# A nanobody against a Geovibrionaceae PAS fold-4 domain-containing protein

Target sequence: MENKNTKTEEQVLEAFHMMWDEYPSPVMLLSRRHDIITVNKAANTMGIPKGIKCHELTPGVSHAKYCRAAEALKTKTATRAVCKLETTEQVIDSYWIPVHEGGGYLLHFGNDITEYADDSLFA

Starting nanobody, numbered sequentially along the chain: QVQLQESGGGLVQAGGSLRLSCAASGRTFSEYNMGWYRQAPGKERELVATINTVGITFYADSVRGRFTIARDNAKNTVYLQMNSLNPEDTAVYYCNANIYDSPSGRLEEYWGQGTQVTVSS

In silico complex, binder last:
């Protein structure tokens, strides 16, 4: 029997869709191995697929420099990174949030903040 | 509802090419994200490539640069061009269609029956 305090995958999936399906930007649920387990409505509309590794969404980007997923899992606390995508010049404010009692699942999203970004973010 | 039929699989020598097709029947093909997954014996099904309704694509790292997904909404068909094949590409390839169904609040997925690709050394 699994740990009584740890939520099942089914419970995590239900909560994810209940809370995030109407969020207007892409949101993904990741496994501890960084597989995309499911996505909200906005992410589906963009075509973000289930079953891909999160880093495969942005080929050629140095994920070691910007990705904070491993840190979030290790510390069990949310992490954040702001990065500028060199190919599109978009500025993305990204979060990785451990699911409470979720057995290593992460909530991951990034918001495009390009129109609000100030050069001081990158000085 | 959407029904999917794959074709174009077969035996090919390493270094060769194949083109898979997936014909969709039913309504509103243009509203679906389309994709290809594969499953080798003893392995889990894995993503190969997807293409959304406006042509944005995603690829697994293992196929990036060798495989190309494309869709033709006029023919209700999605294609997978597979170049520089190697024996590790041997698998059953499945077509996938998916859409978020707002009335039900569920992600709906439809799958074909699969087509075998075998790459000999």

All structures and changes in binding described here were computed, not measured.

## CDR2 and the target's Pro49 loop

The first candidate, with binder mutations Asn33→Gln in CDR1 and Phe58→Gln in CDR2, was predicted to destabilize the complex severely. In the parent, Asn33 hydrogen-bonded to the backbone of target Asn44, and Phe58 covered target Gly47, Ile48, Pro49 and Leu57. The candidate could not be placed reliably, perhaps because glutamine suited that nonpolar patch poorly.

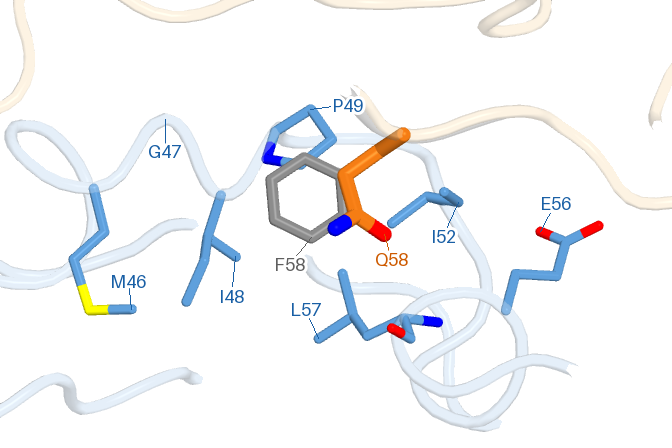
Phe58→Gln on the parent's pose near target Pro49 and Leu57, with the old side chain gray, the new one orange and target residues blue. These views use one predicted model apiece and draw its polar contacts as dashes; the text follows the consensus of the predictions, so the two can differ.

Thr50→Tyr and Phe58→Trp in CDR2, with Leu107→Gln in CDR3, lowered computed binding. Tyr50 kept target Pro49 and added Gly47, and Gln107 gained a hydrogen bond to the backbone of target Val39. Trp58 lost target Ile48, however, suggesting that the bulkier rings fitted this loop less well.

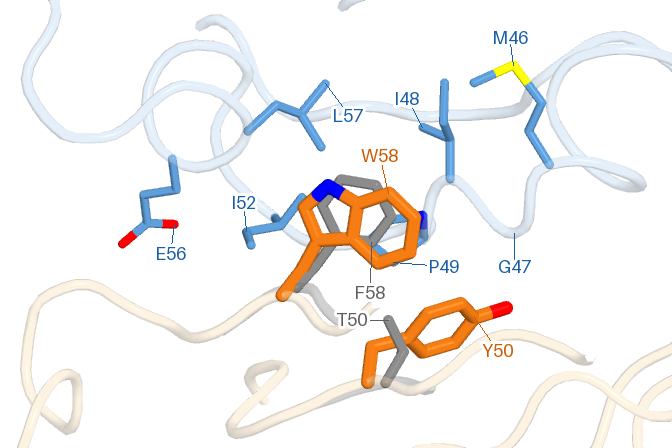
Phe58→Trp and Thr50→Tyr beside target Gly47, Ile48 and Pro49.

## The CDR2 and CDR3 contact patches

Tyr59→Arg in CDR2 plus Tyr100→Arg in CDR3 was predicted to be strongly deleterious. Tyr59 had only grazed the target, whereas Tyr100 lay against target Lys41 and hydrogen-bonded to Asp21 and, through its backbone, Asn44. No dependable pose emerged; a positive charge near Lys41 may have contributed.

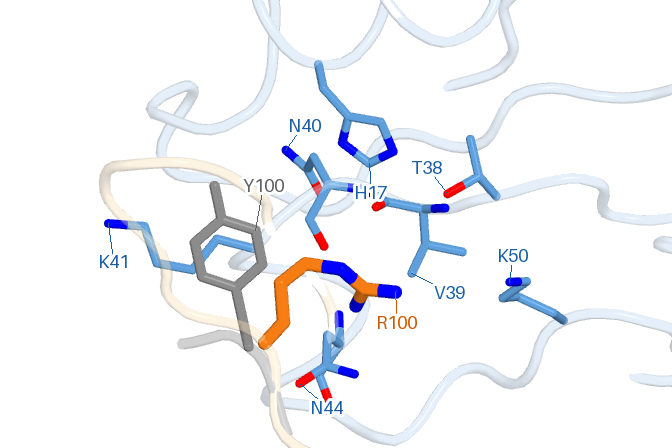
Tyr100→Arg on the parent's pose near target Lys41 and Asn44.

With Phe58→Leu, Tyr100→Asp and Leu107→Tyr, computed binding fell sharply. The rings facing target Pro49 and Lys41 were both gone, and the pose became uncertain. Asp100 might also have repelled target Asp21.

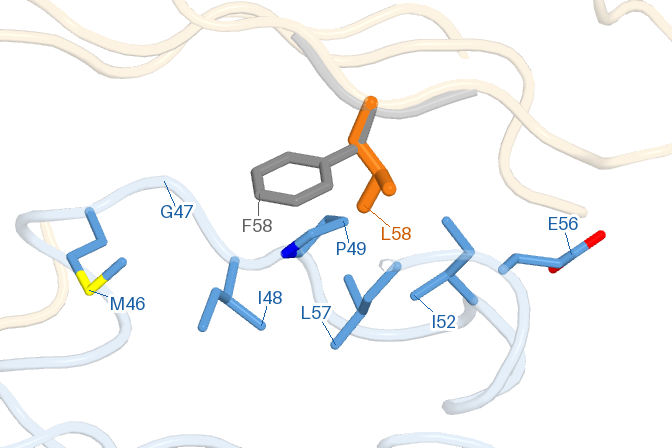
Phe58→Leu on the parent's pose near target Pro49 and Leu57.

Tyr59→Ser, Leu107→Thr and Glu109→Tyr were together predicted to impair binding greatly. In the parent's CDR3, Leu107 rested on target Asn44 and Glu109 formed a salt bridge with target Lys50. Losing that charge pair was a plausible cause, though the new contacts could not be resolved.

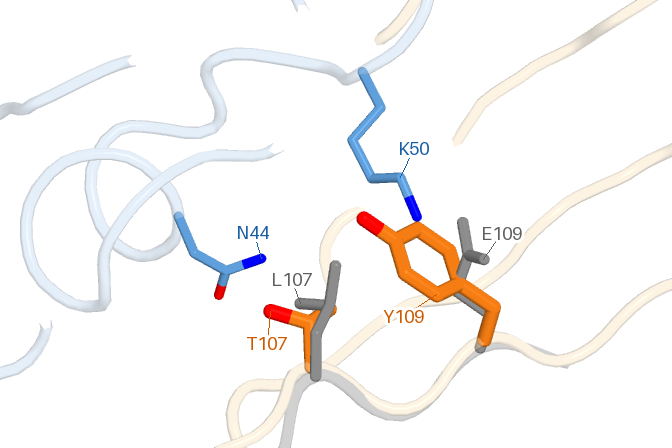
Leu107→Thr and Glu109→Tyr on the parent's pose beside target Asn44 and Lys50.

The CDR2 pair Asn52→Met and Phe58→Lys was predicted to destabilize the complex markedly, and gave no trustworthy pose. Methionine could not reproduce Asn52's hydrogen bond to the backbone of target Met46, and lysine probably suited the nonpolar patch poorly.

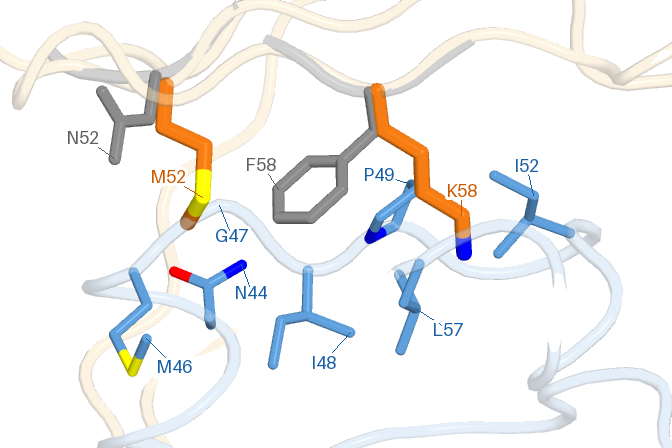
Phe58→Lys and Asn52→Met on the parent's pose near target Met46 and Pro49.

## The target's lysines and neighboring contacts

Ile99→Arg and Ser102→Glu, both in CDR3, were predicted to improve binding. Ser102 had only brushed target Lys41, but the longer, negatively charged glutamate formed a salt bridge with it. Position 99 stayed in marginal contact with target Asn44, so the bridge was the likelier explanation, although neither mutation was tried alone. This candidate became the parent.

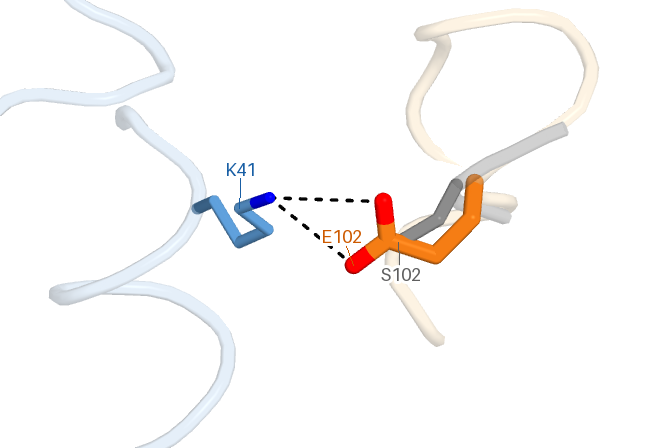
Ser102→Glu beside target Lys41.

Combining Phe58→Leu, Tyr59→Phe and Glu102→Ser sent computed binding down. Leu58 kept target Pro49 and Leu57 but lost Gly47, Ile48 and Ile52, while Phe59 made no lasting contact. The bridge to target Lys41 disappeared, as did hydrogen bonds from framework Asp61 and Arg64 to target His55 and Glu56. Any of these losses could have mattered.

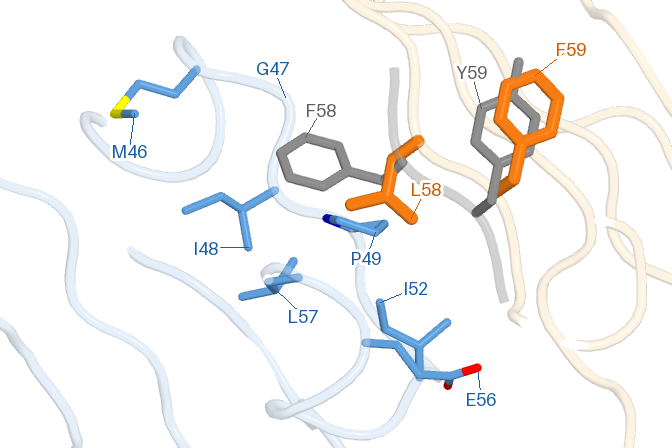
Phe58→Leu and Tyr59→Phe near target Pro49, Ile52 and Leu57.

Asn33→Lys, Tyr59→Ile and Tyr100→Ile were predicted to be highly deleterious in combination. No reliable pose was found, possibly because the side chains that had hydrogen-bonded to target Asp21 and the Asn44 backbone were both replaced.

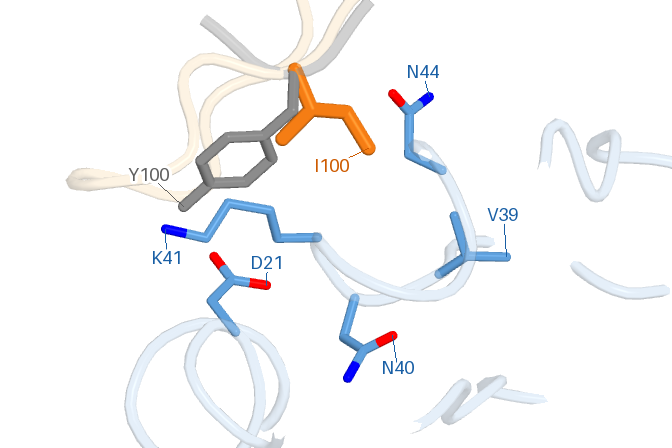
Tyr100→Ile on the parent's pose near target Asp21, Lys41 and Asn44.

With Val54→Gly in CDR2 and Ser104→Glu and Glu109→Asp in CDR3, computed binding went up. The shorter Asp109 preserved the salt bridge to target Lys50, and positions 54 and 104 had no persistent target contact before or after. The contacts therefore did not explain the gain. All three mutations were carried into the new parent.

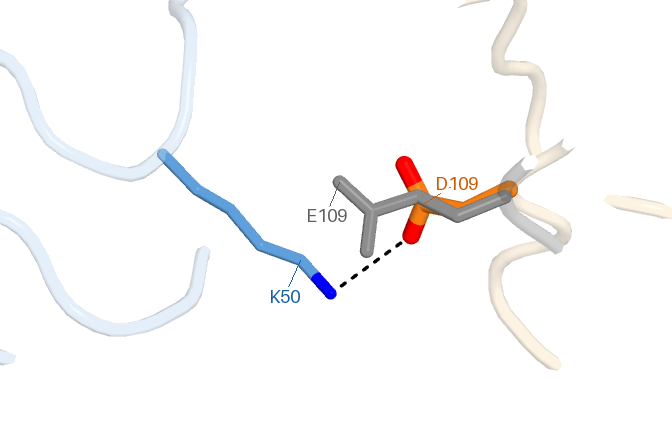
Glu109→Asp beside target Lys50.

A candidate carrying Asn52→Phe and Phe58→Trp was predicted to impair binding severely. It gave up the amide that bonded to the backbone of target Met46, and its placement was uncertain. Two enlarged side chains may also have crowded the target loop.

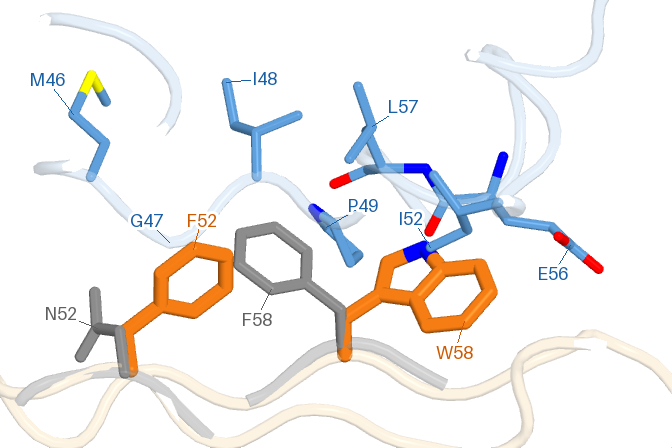
Phe58→Trp and Asn52→Phe on the parent's pose near target Met46 and Pro49.

Arg99→Glu, Gly105→Met and Leu107→Phe, all in CDR3, brought a large drop in computed binding. Glu99 still skimmed target Asn44, and Met105 lost glycine's faint contact with target Asp21. Phe107 added target Asn40 and Lys41 to leucine's contacts with His17 and Asn44. However, binder Tyr37, Asp61 and Tyr100 lost their hydrogen bonds to target Lys50, His55 and Asp21, respectively, which probably outweighed the extra packing.

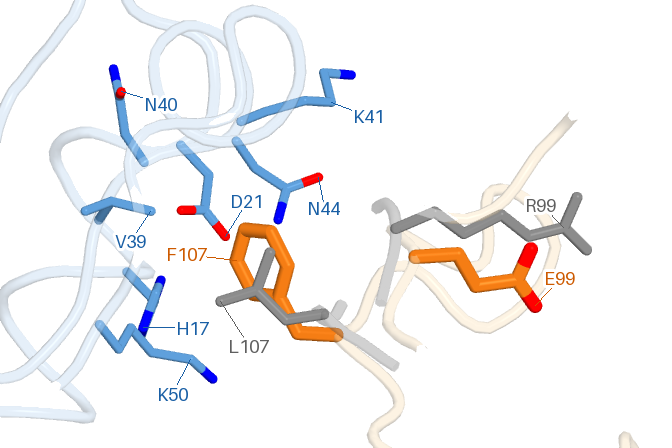
Leu107→Phe and Arg99→Glu near target His17, Lys41 and Asn44.

The reversions Arg99→Ile and Glu102→Ser were predicted to destabilize the complex. Position 99 remained peripheral, while Ser102 lost hold of target Lys41, again suggesting that the salt bridge was useful.

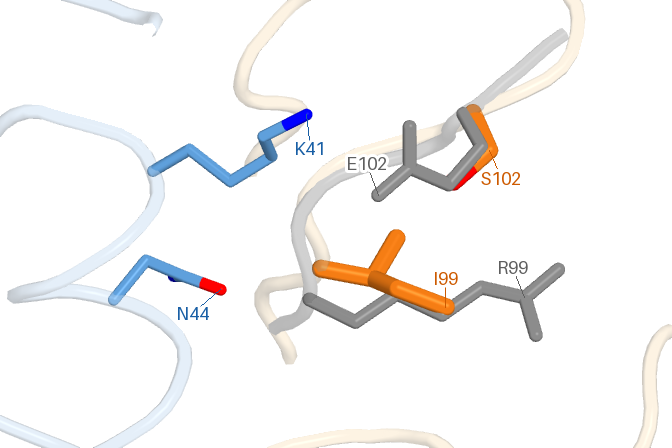
Glu102→Ser and Arg99→Ile beside target Lys41 and Asn44.

## Around target Asn44 and Met46

After Asn52→Ser, Phe58→Tyr and Tyr100→Thr, computed binding went down steeply. The pose was too uncertain to interpret, but the shorter side chains at 52 and 100 may have failed to reach target Met46 and Asp21.

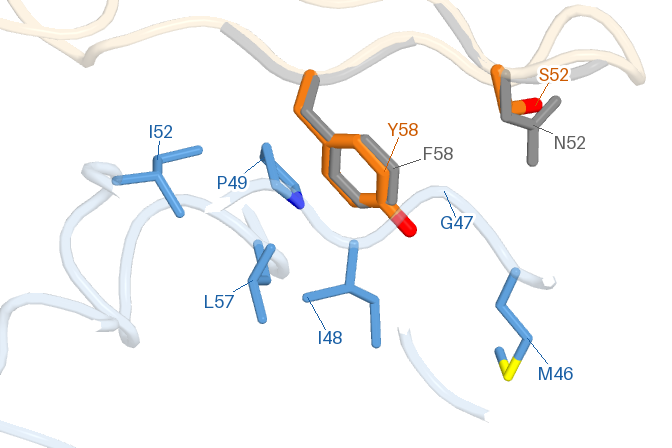
Phe58→Tyr and Asn52→Ser near target Met46, Pro49 and Leu57.

In CDR3, Asn98→Leu with Leu107→Asn was predicted to be strongly deleterious. Leu98 traded a hydrogen bond to target Asn44 for contact with Lys50, and Asn107 made only glancing contacts. The binder shifted: Asn33 gained a hydrogen bond to target Asn44, but Asn52, Phe58 and Asp61 lost interactions with target Met46, Gly47 and His55, respectively. The original pair may have helped align the whole interface.

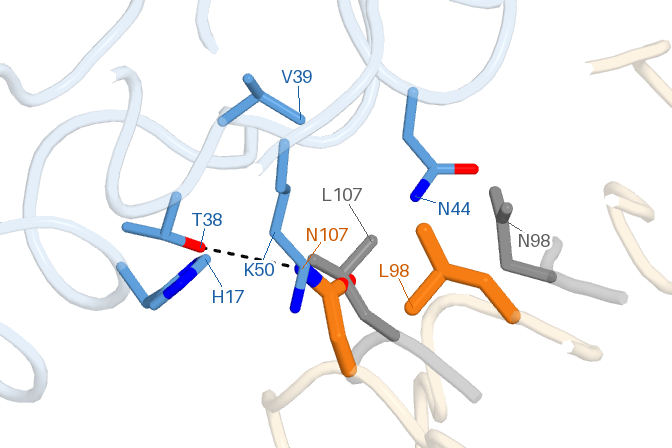
Leu107→Asn and Asn98→Leu near target His17, Asn44 and Lys50.

Phe58→Leu with Leu107→Ser was predicted to impair binding greatly. No convincing pose remained, plausibly because the smaller side chains reduced packing both at the target's Pro49 loop and at its His17 and Asn44.

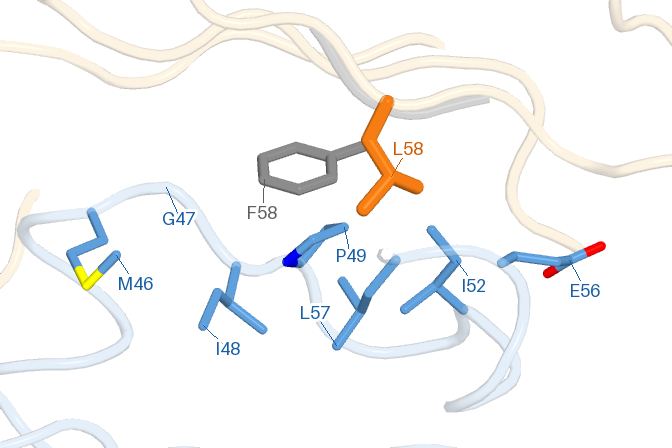
Phe58→Leu on the parent's pose beside target Ile48, Pro49 and Ile52.

Asn98→Thr, Glu102→Tyr and Leu107→Val lowered computed binding. Thr98 and Val107 both lost target Asn44 and lay near Lys50. Tyr102 hydrogen-bonded to target Asn44 and leaned on Asp21 and Lys41, but without a salt bridge. The binder moved, and its Asn33 and Asn52 switched hydrogen-bond partners; the new contacts apparently did not make up for the old.

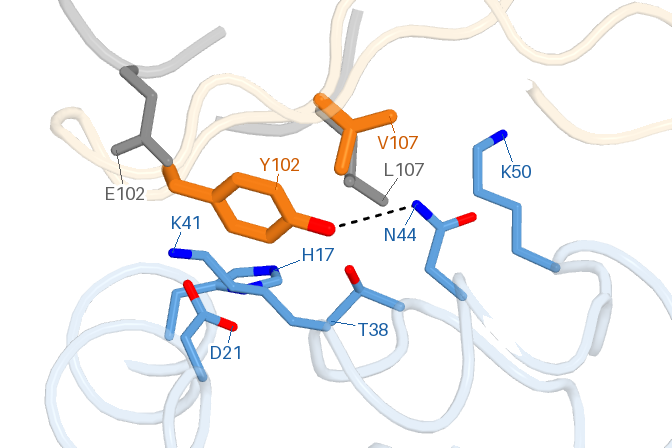
Leu107→Val and Glu102→Tyr near target Lys41, Asn44 and Lys50, with the parent laid onto the new pose.

## The whole interface

The best design carried Val54→Gly, Ile99→Arg, Ser102→Glu, Ser104→Glu and Glu109→Asp. Its computed binding was far above that of the starting nanobody, and its interface was modelled with confidence.

Final sequence: QVQLQESGGGLVQAGGSLRLSCAASGRTFSEYNMGWYRQAPGKERELVATINTGGITFYADSVRGRFTIARDNAKNTVYLQMNSLNPEDTAVYYCNANRYDEPEGRLEDYWGQGTQVTVSS

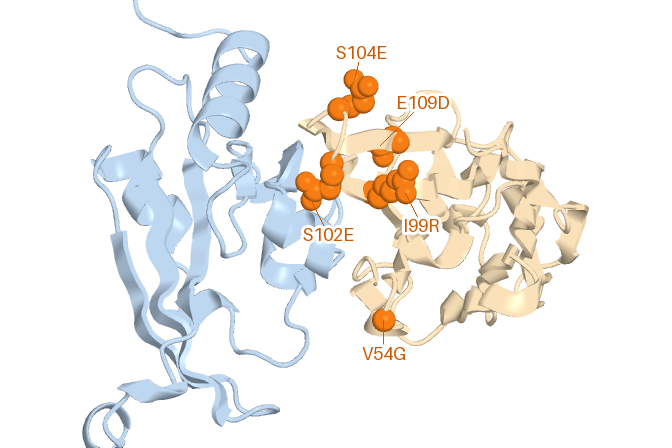
The final complex, with the target pale blue, the binder pale orange and side chains that differ from the start as orange spheres.

The predictions favored a binder with Phe58 on the target's nonpolar Pro49 patch, flanked by Leu47 and Thr50, with Tyr100 against target Asp21 and Lys41, and Leu107 against target His17 and Asn44. Binder asparagines 33, 52 and 98 supplied hydrogen bonds around target Asn44 and Met46, and framework Tyr37, Asp61 and Arg64 added others. The preferred designs also had acidic side chains at 102 and 109, facing target Lys41 and Lys50.

The predictions disfavored resizing Phe58 or making it polar, replacing Tyr100, Leu107 or those asparagines, and removing either acid. Because mutations always came in groups, these individual preferences remained inferences. Overall, computed binding was best when the existing packing and hydrogen bonds were preserved and both of these lysines met a complementary charge.